# Designing a minibinder for an Aspergillus phosphatidylglycerol/phosphatidylinositol transfer protein

Target sequence: MKVPYFLTFFAATVSSQNVVLGLPAGQNLAPGSSTVVQIQKPMTLTGSQEVTVVIGLSSCVEYKCYPAADTMGTILYIGPYDPEQHEYSQPPYQNITVTIPQAIPKGNAQLNLAHFSLVATSAWPYLETLNQTVLIV

Starting binder sequence: GSEEEEEELKKQLMKLFKQLKKLIQAYAKAKKNGDDDDPKKLKKLQEMIQELIKKFMKISNEWKKANQ

Structure prediction before any mutation:
């Protein structure tokens, strides 16, 4: 039995981040442009069934960046998350193309991810949020 | 926590999960049906989705802190 203890434990105390959020290296974002958001699914201590990801973008020019759980900002994507193996040296991932709102203020912003899944064999509902600070140019 | 507390937590989170799935499906349907012509509907759905995300994360995070 490779994982029976892990599945039992997970039903009670889910707290791990299951995905990694990223943009192509070295890119600032321009209003109205399209960019690729990569969401990787590395191996975690628990298994999961993918349900949905939500990608949002919030401006931080007027105030500090708020946590993604408090505001996702302008929604850029709501839909399935179906990571696929590409390179054997990388975890499975999905690239999602989003369009940056034309009206977003230049300056600091936060790319937000809400990742919704069912974890462990007991199918615990799990939602995690992640963020990445970006610069609108 | 107790078995009863964990079961109640799972019930609360599952209720939010079902509500969130319904709103996400409604958003996807509205987007497919020509969302540019009804921006008030999409905005309302986005706000409702955001509120449920916030509530779900609040409950989940408070439980995690109590069990550290």

The site on this transfer protein consists mainly of strands, including a stretch from Trp124 to Thr129, along with a loop from Thr71 to Gly73. The 68-residue binder meets it with two helices. Every structure and outcome here is computed, and none has been confirmed by experiment.

Each round changes the binder and compares the variant with the template, the best design so far.

## The strand from Trp124 to Thr129

Round 1. How should Leu13Phe with Met57Leu rank against the template in predicted binding?

Result: Below it. Leu13, on helix 1, grazes the target's Trp124 and Pro125, while Met57, on helix 2, rests against target Ala69, Leu127, Glu128 and Thr129. The variant has no reliable pose. The ring may be too bulky, or leucine may lack methionine's reach, but the two effects cannot be separated.

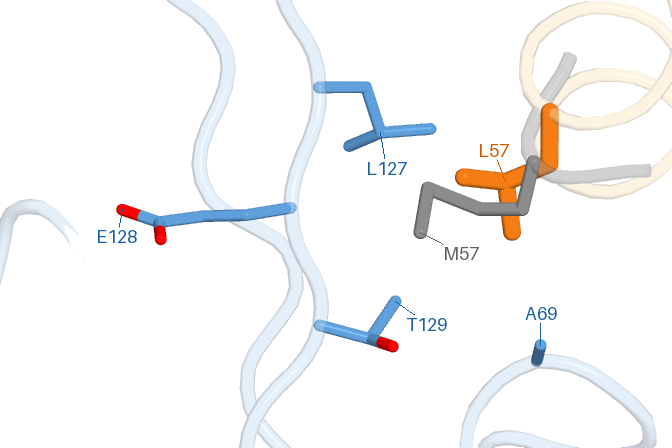
Met57Leu beside target Ala69, Leu127, Glu128 and Thr129, with the old side chain gray, the new one orange and target residues blue. Throughout, dashed lines are the polar contacts of just the one model drawn; the text counts only contacts that most of the models share.

Round 2. Does Met14Ile with Ile49Met hurt predicted binding?

Result: Yes, it does. Met14, on helix 1, lies against the target's Pro125, and Ile49, on helix 2, brushes target Ile78. The variant cannot be placed with confidence. Both positions remain hydrophobic, so side-chain shape may matter at one or both.

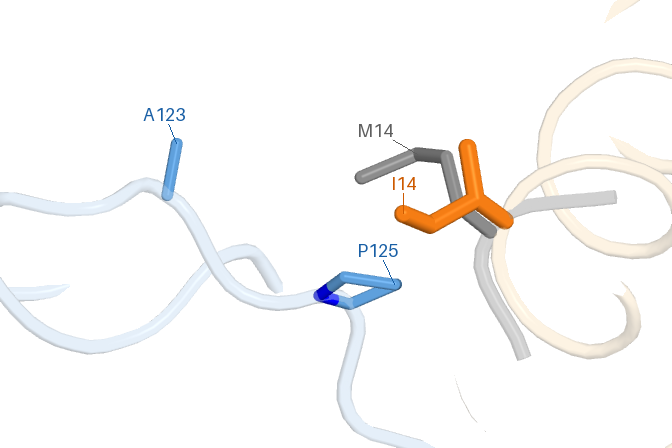
Met14Ile near target Ala123 and Pro125.

## Helix 2 near the Met72 loop

Round 3. Which is predicted to bind more strongly, Gln50Phe or the template?

Result: The template. Gln50 lightly touches the target's Thr71, Met72 and Gly73, and the phenylalanine variant finds no convincing pose. A ring that cannot hydrogen-bond may be a poor partner for this loop's polar groups.

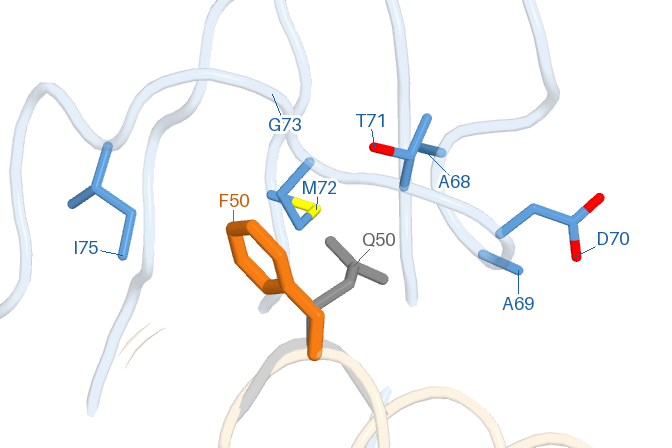
Gln50Phe beside target Thr71, Met72 and Gly73.

Round 4. Is Ile53Arg a predicted upgrade?

Result: No, it is a large downgrade. Ile53 sits at the edge of a hydrophobic patch made by the target's Met72, Ala114 and Leu127. With arginine there is no dependable pose, probably because a charge is costly to bury among such neighbours.

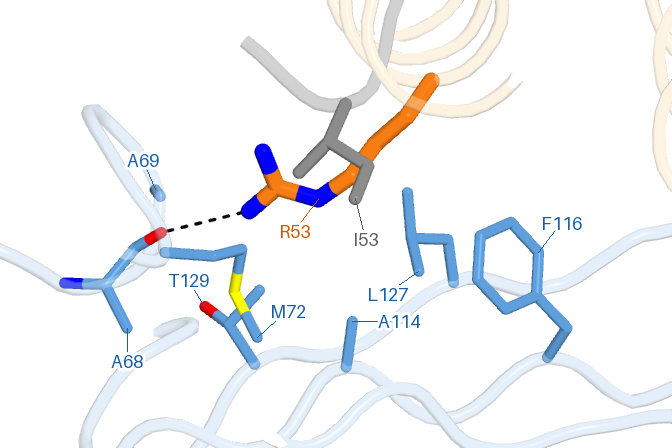
Ile53Arg among target Met72, Ala114, Phe116 and Leu127.

## The margins of the contact face

Round 5. Where should Glu6Gln rank against the template in predicted binding?

Result: Below it. Glu6, early in helix 1, only skims the target's Trp124, and the variant's placement is uncertain. So faint a contact does not explain the loss.

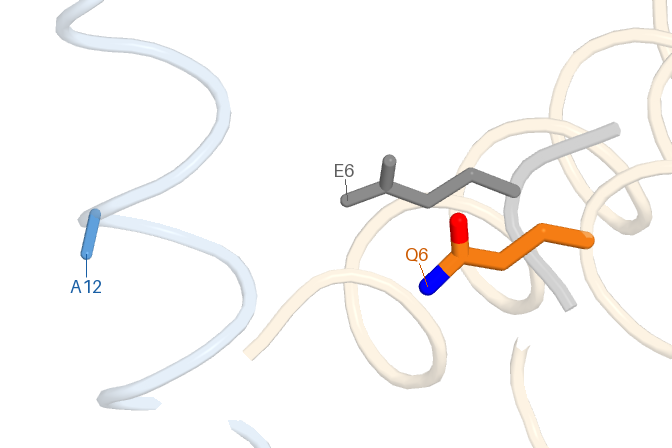
Glu6Gln with target Ala12.

Round 6. Does Gln50Ile weaken predicted binding?

Result: Yes. Glutamine's light contact with the target's Thr71 to Gly73 again gives way to an unreliable pose. Two differently shaped hydrophobic residues have now lost ground here, which suggests that the loop prefers a polar partner.

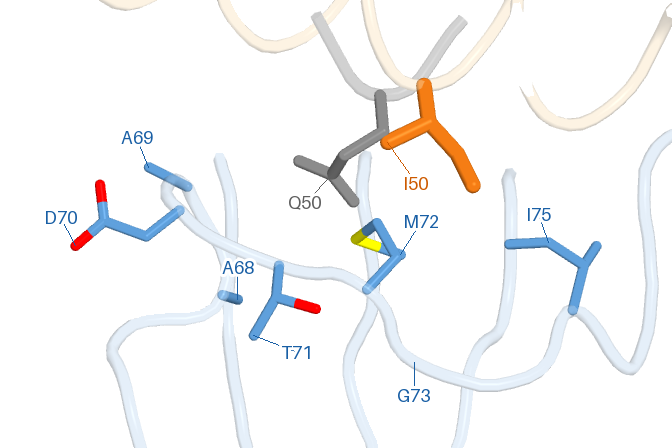
Gln50Ile beside target Thr71, Met72 and Gly73.

Round 7. Do the predictions favor the template or Glu3Ala with Ala28Arg?

Result: The variant appears stronger and becomes the template. Position 3 has no lasting target contact before or after. Ala28, also on helix 1, has none either, but arginine reaches the target's Ile78, Gly79 and Pro80, and binder Ile24 gains target Phe116. The added reach is a plausible cause, though neither change is tested alone.

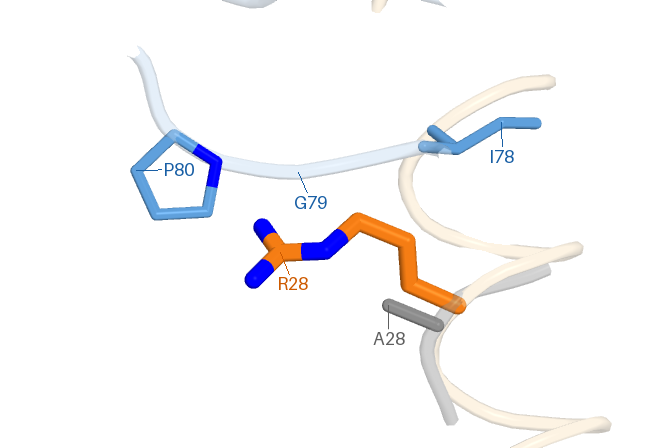
Ala28Arg beside target Ile78, Gly79 and Pro80.

Round 8. Is Lys64Met an upgrade for predicted binding?

Result: No, it is a sideways move, and the template stays. Lys64, late in helix 2, grazes the target's Tyr126, whereas methionine holds no steady contact. Binder Glu6 and Lys21 pick up target Trp124 and Val51, respectively, without a net benefit. Position 64 seems peripheral.

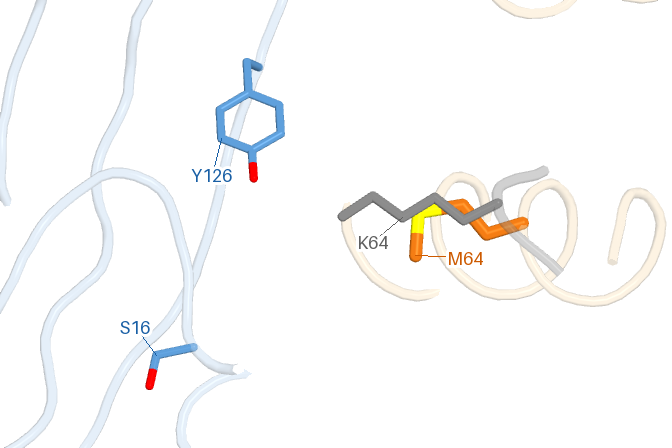
Lys64Met near target Ser16 and Tyr126.

## The middle of the interface

Round 9. How should Gln50Asp with Ile53Met rank in predicted binding?

Result: Above the template, so both changes carry forward. In the template, Gln50 now lies against the target's Thr71 and Met72 and hydrogen-bonds to the Met72 backbone. Aspartate retains a bond to that backbone and adds one to Thr71. Ile53 contacts target Phe116 and Leu127, and methionine extends this to Met72 and Ala114.

Elsewhere, binder Lys21 meets target Val51, binder Tyr27 meets target Ile75, and binder Arg28 bonds to the backbone of target Ile78. A polar group at the loop and a flexible hydrophobic chain in the patch both make chemical sense, but the credit belongs to the pair.

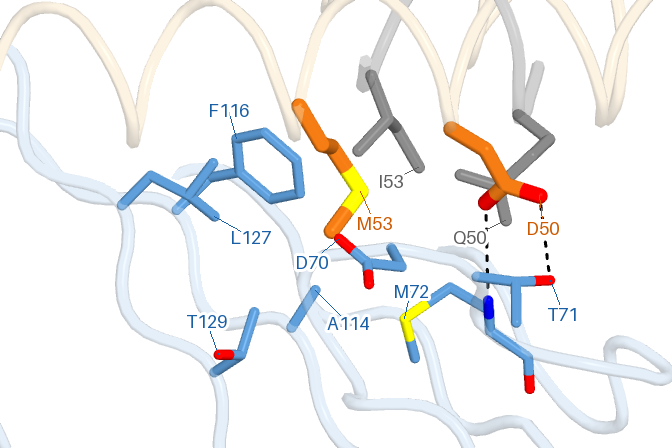
Gln50Asp and Ile53Met with target Thr71, Met72, Ala114, Phe116 and Leu127.

Round 10. Does Phe17Leu with Tyr27Gln hurt predicted binding?

Result: Yes, badly. On helix 1, Phe17 nestles among the target's Val51, Phe116, Ser117, Leu118 and Pro125, while Tyr27 covers target Ile75 and Ile78. Without the two rings, no trustworthy pose emerges. Lost hydrophobic surface is the likely reason, though each ring's share is unknown.

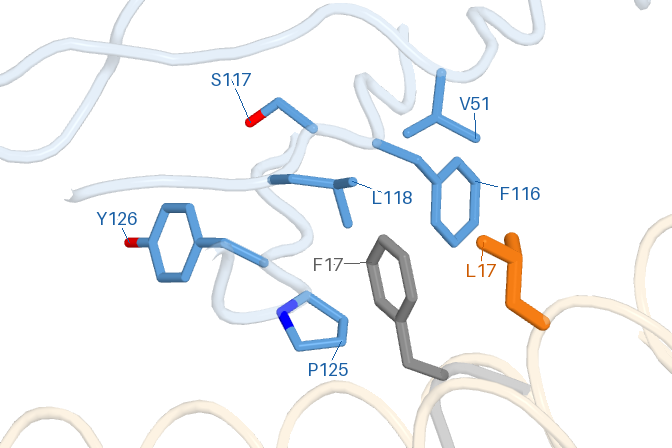
Phe17Leu among target Val51, Phe116, Ser117, Leu118 and Pro125.

## Around Leu127, Phe116 and their neighbours

Round 11. Which has the stronger predicted binding, Ser60Lys or the template?

Result: The variant, which becomes the template. Ser60, on helix 2, makes no steady contact, but lysine hydrogen-bonds to the backbone of the target's Leu127. A longer polar side chain apparently bridges a gap that serine cannot.

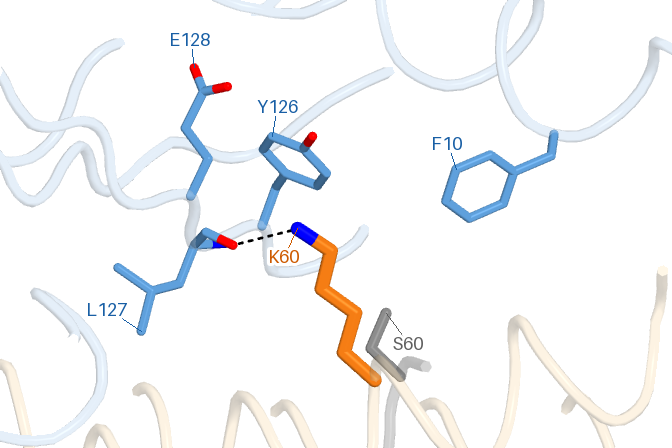
Ser60Lys near target Tyr126, Leu127 and Glu128.

Round 12. Is Lys21Met a predicted upgrade?

Result: Yes, and it is kept. Lys21, on helix 1, leans on the target's Val51, while methionine touches both Val51 and Phe116. An uncharged, oily side chain probably suits this nonpolar surface better than lysine does.

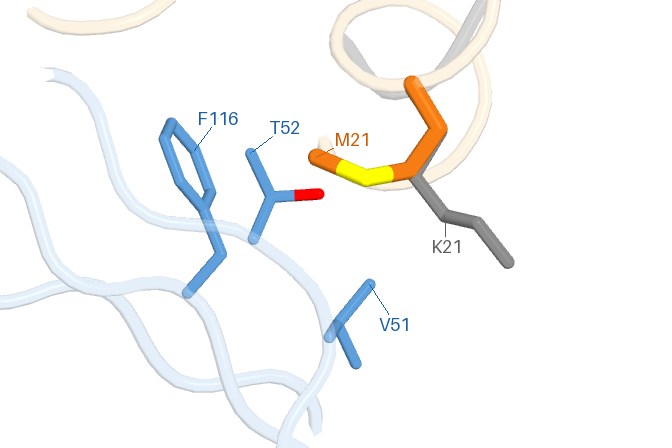
Lys21Met beside target Val51, Thr52 and Phe116.

Round 13. Where should Lys10Arg with Gln46Ser rank in predicted binding?

Result: Level with the template, which stays. Arginine preserves Lys10's contact with the target's Trp124 but loses its hydrogen bond to the backbone of target Ser122. On helix 2, Gln46 bonds to the backbone of target Gly73 and rests on target Ile75, whereas serine only brushes both. Neither bond appears essential in this template.

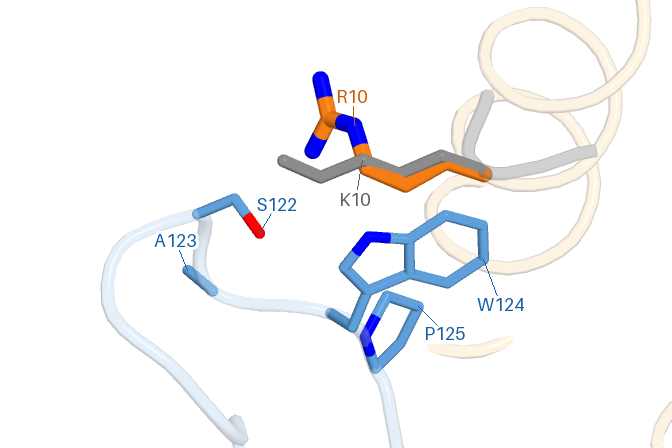
Lys10Arg near target Ser122, Ala123, Trp124 and Pro125.

Round 14. Does Met21Ile hurt predicted binding?

Result: No, it is essentially unchanged, and methionine stays. Both side chains contact the target's Val51 and Phe116, and in the variant binder Met57 also meets target Ala69. Hydrophobic character seems to count for more than exact shape at position 21.

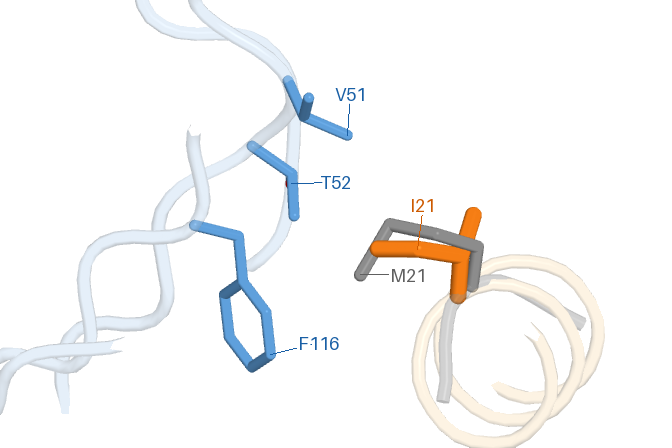
Met21Ile beside target Val51, Thr52 and Phe116.

Round 15. Which is expected to bind more strongly, Lys60Gln or the template?

Result: Neither; they look equivalent, and lysine stays. Glutamine also bonds to the backbone of the target's Leu127 and adds contact with target Tyr126, while binder Leu9 loses touch with target Trp124. This suggests that position 60 needs reach and a hydrogen-bond donor more than a positive charge.

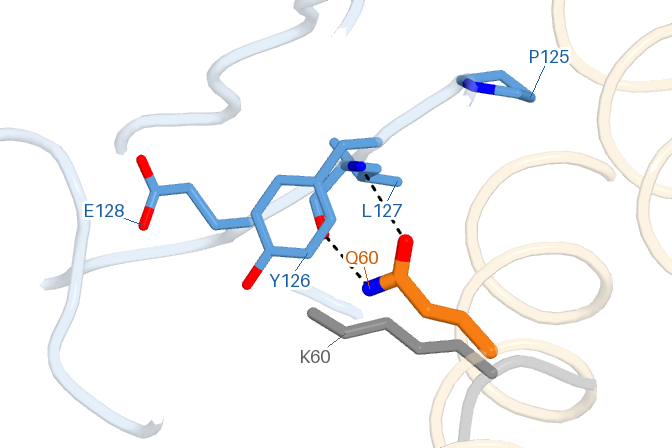
Lys60Gln beside target Pro125, Tyr126, Leu127 and Glu128.

Round 16. Is Leu20Ser an upgrade for predicted binding?

Result: No, it is a sideways move, and leucine stays. Either residue at this helix 1 position touches the target's Phe116, and in the variant binder Leu13 gains target Pro125. Leucine's bulk seems dispensable, perhaps because other binder residues also cover Phe116.

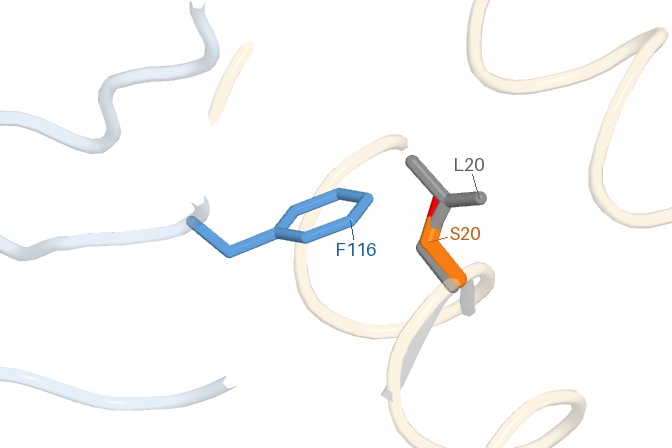
Leu20Ser beside target Phe116.

## The resulting complex

The best design is the template established in round 12, carrying Glu3Ala, Lys21Met, Ala28Arg, Gln50Asp, Ile53Met and Ser60Lys. It is predicted to bind far better than the starting design, with a confidently modelled interface.

Final binder sequence: GSAEEEEELKKQLMKLFKQLMKLIQAYRKAKKNGDDDDPKKLKKLQEMIDELMKKFMKIKNEWKKANQ

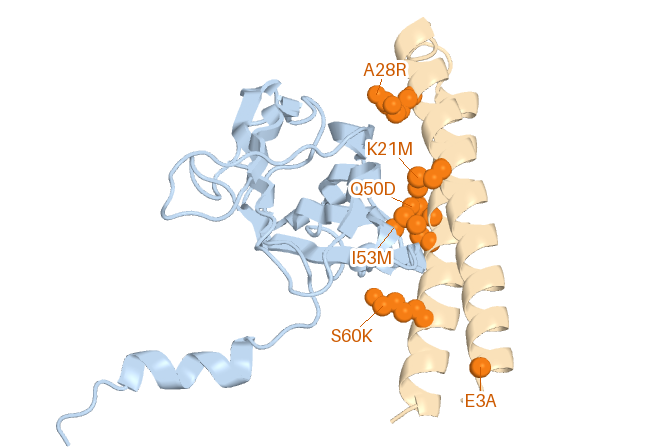
The whole final complex, with the target pale blue, the binder pale orange and side chains that differ from the start as orange spheres.

## What this target wants

The predictions favor hydrophobic cover over the target's Val51, Phe116, Pro125 and Leu127. The binder supplies it with Phe17, methionine or isoleucine at 21, and Met53, supported by Met14, Ile24, Phe56 and Met57. Binder Tyr27 extends the cover to target Ile75 and Ile78.

Around this core, they favor polar side chains that reach the target's backbone: Asp50 at Met72, lysine or glutamine at 60 for Leu127, and Arg28 at Ile78. The evidence for Arg28, Asp50 and Met53 comes from paired changes. Binder positions 20 and 64, and 10 and 46 together, tolerate the substitutions tried.

The predictions argue against arginine at binder position 53, phenylalanine or isoleucine at 50, and giving up the rings at 17 and 27 together. On the starting design they also disfavor Glu6Gln, Leu13Phe with Met57Leu, and Met14Ile with Ile49Met, so even conservative changes deserve caution.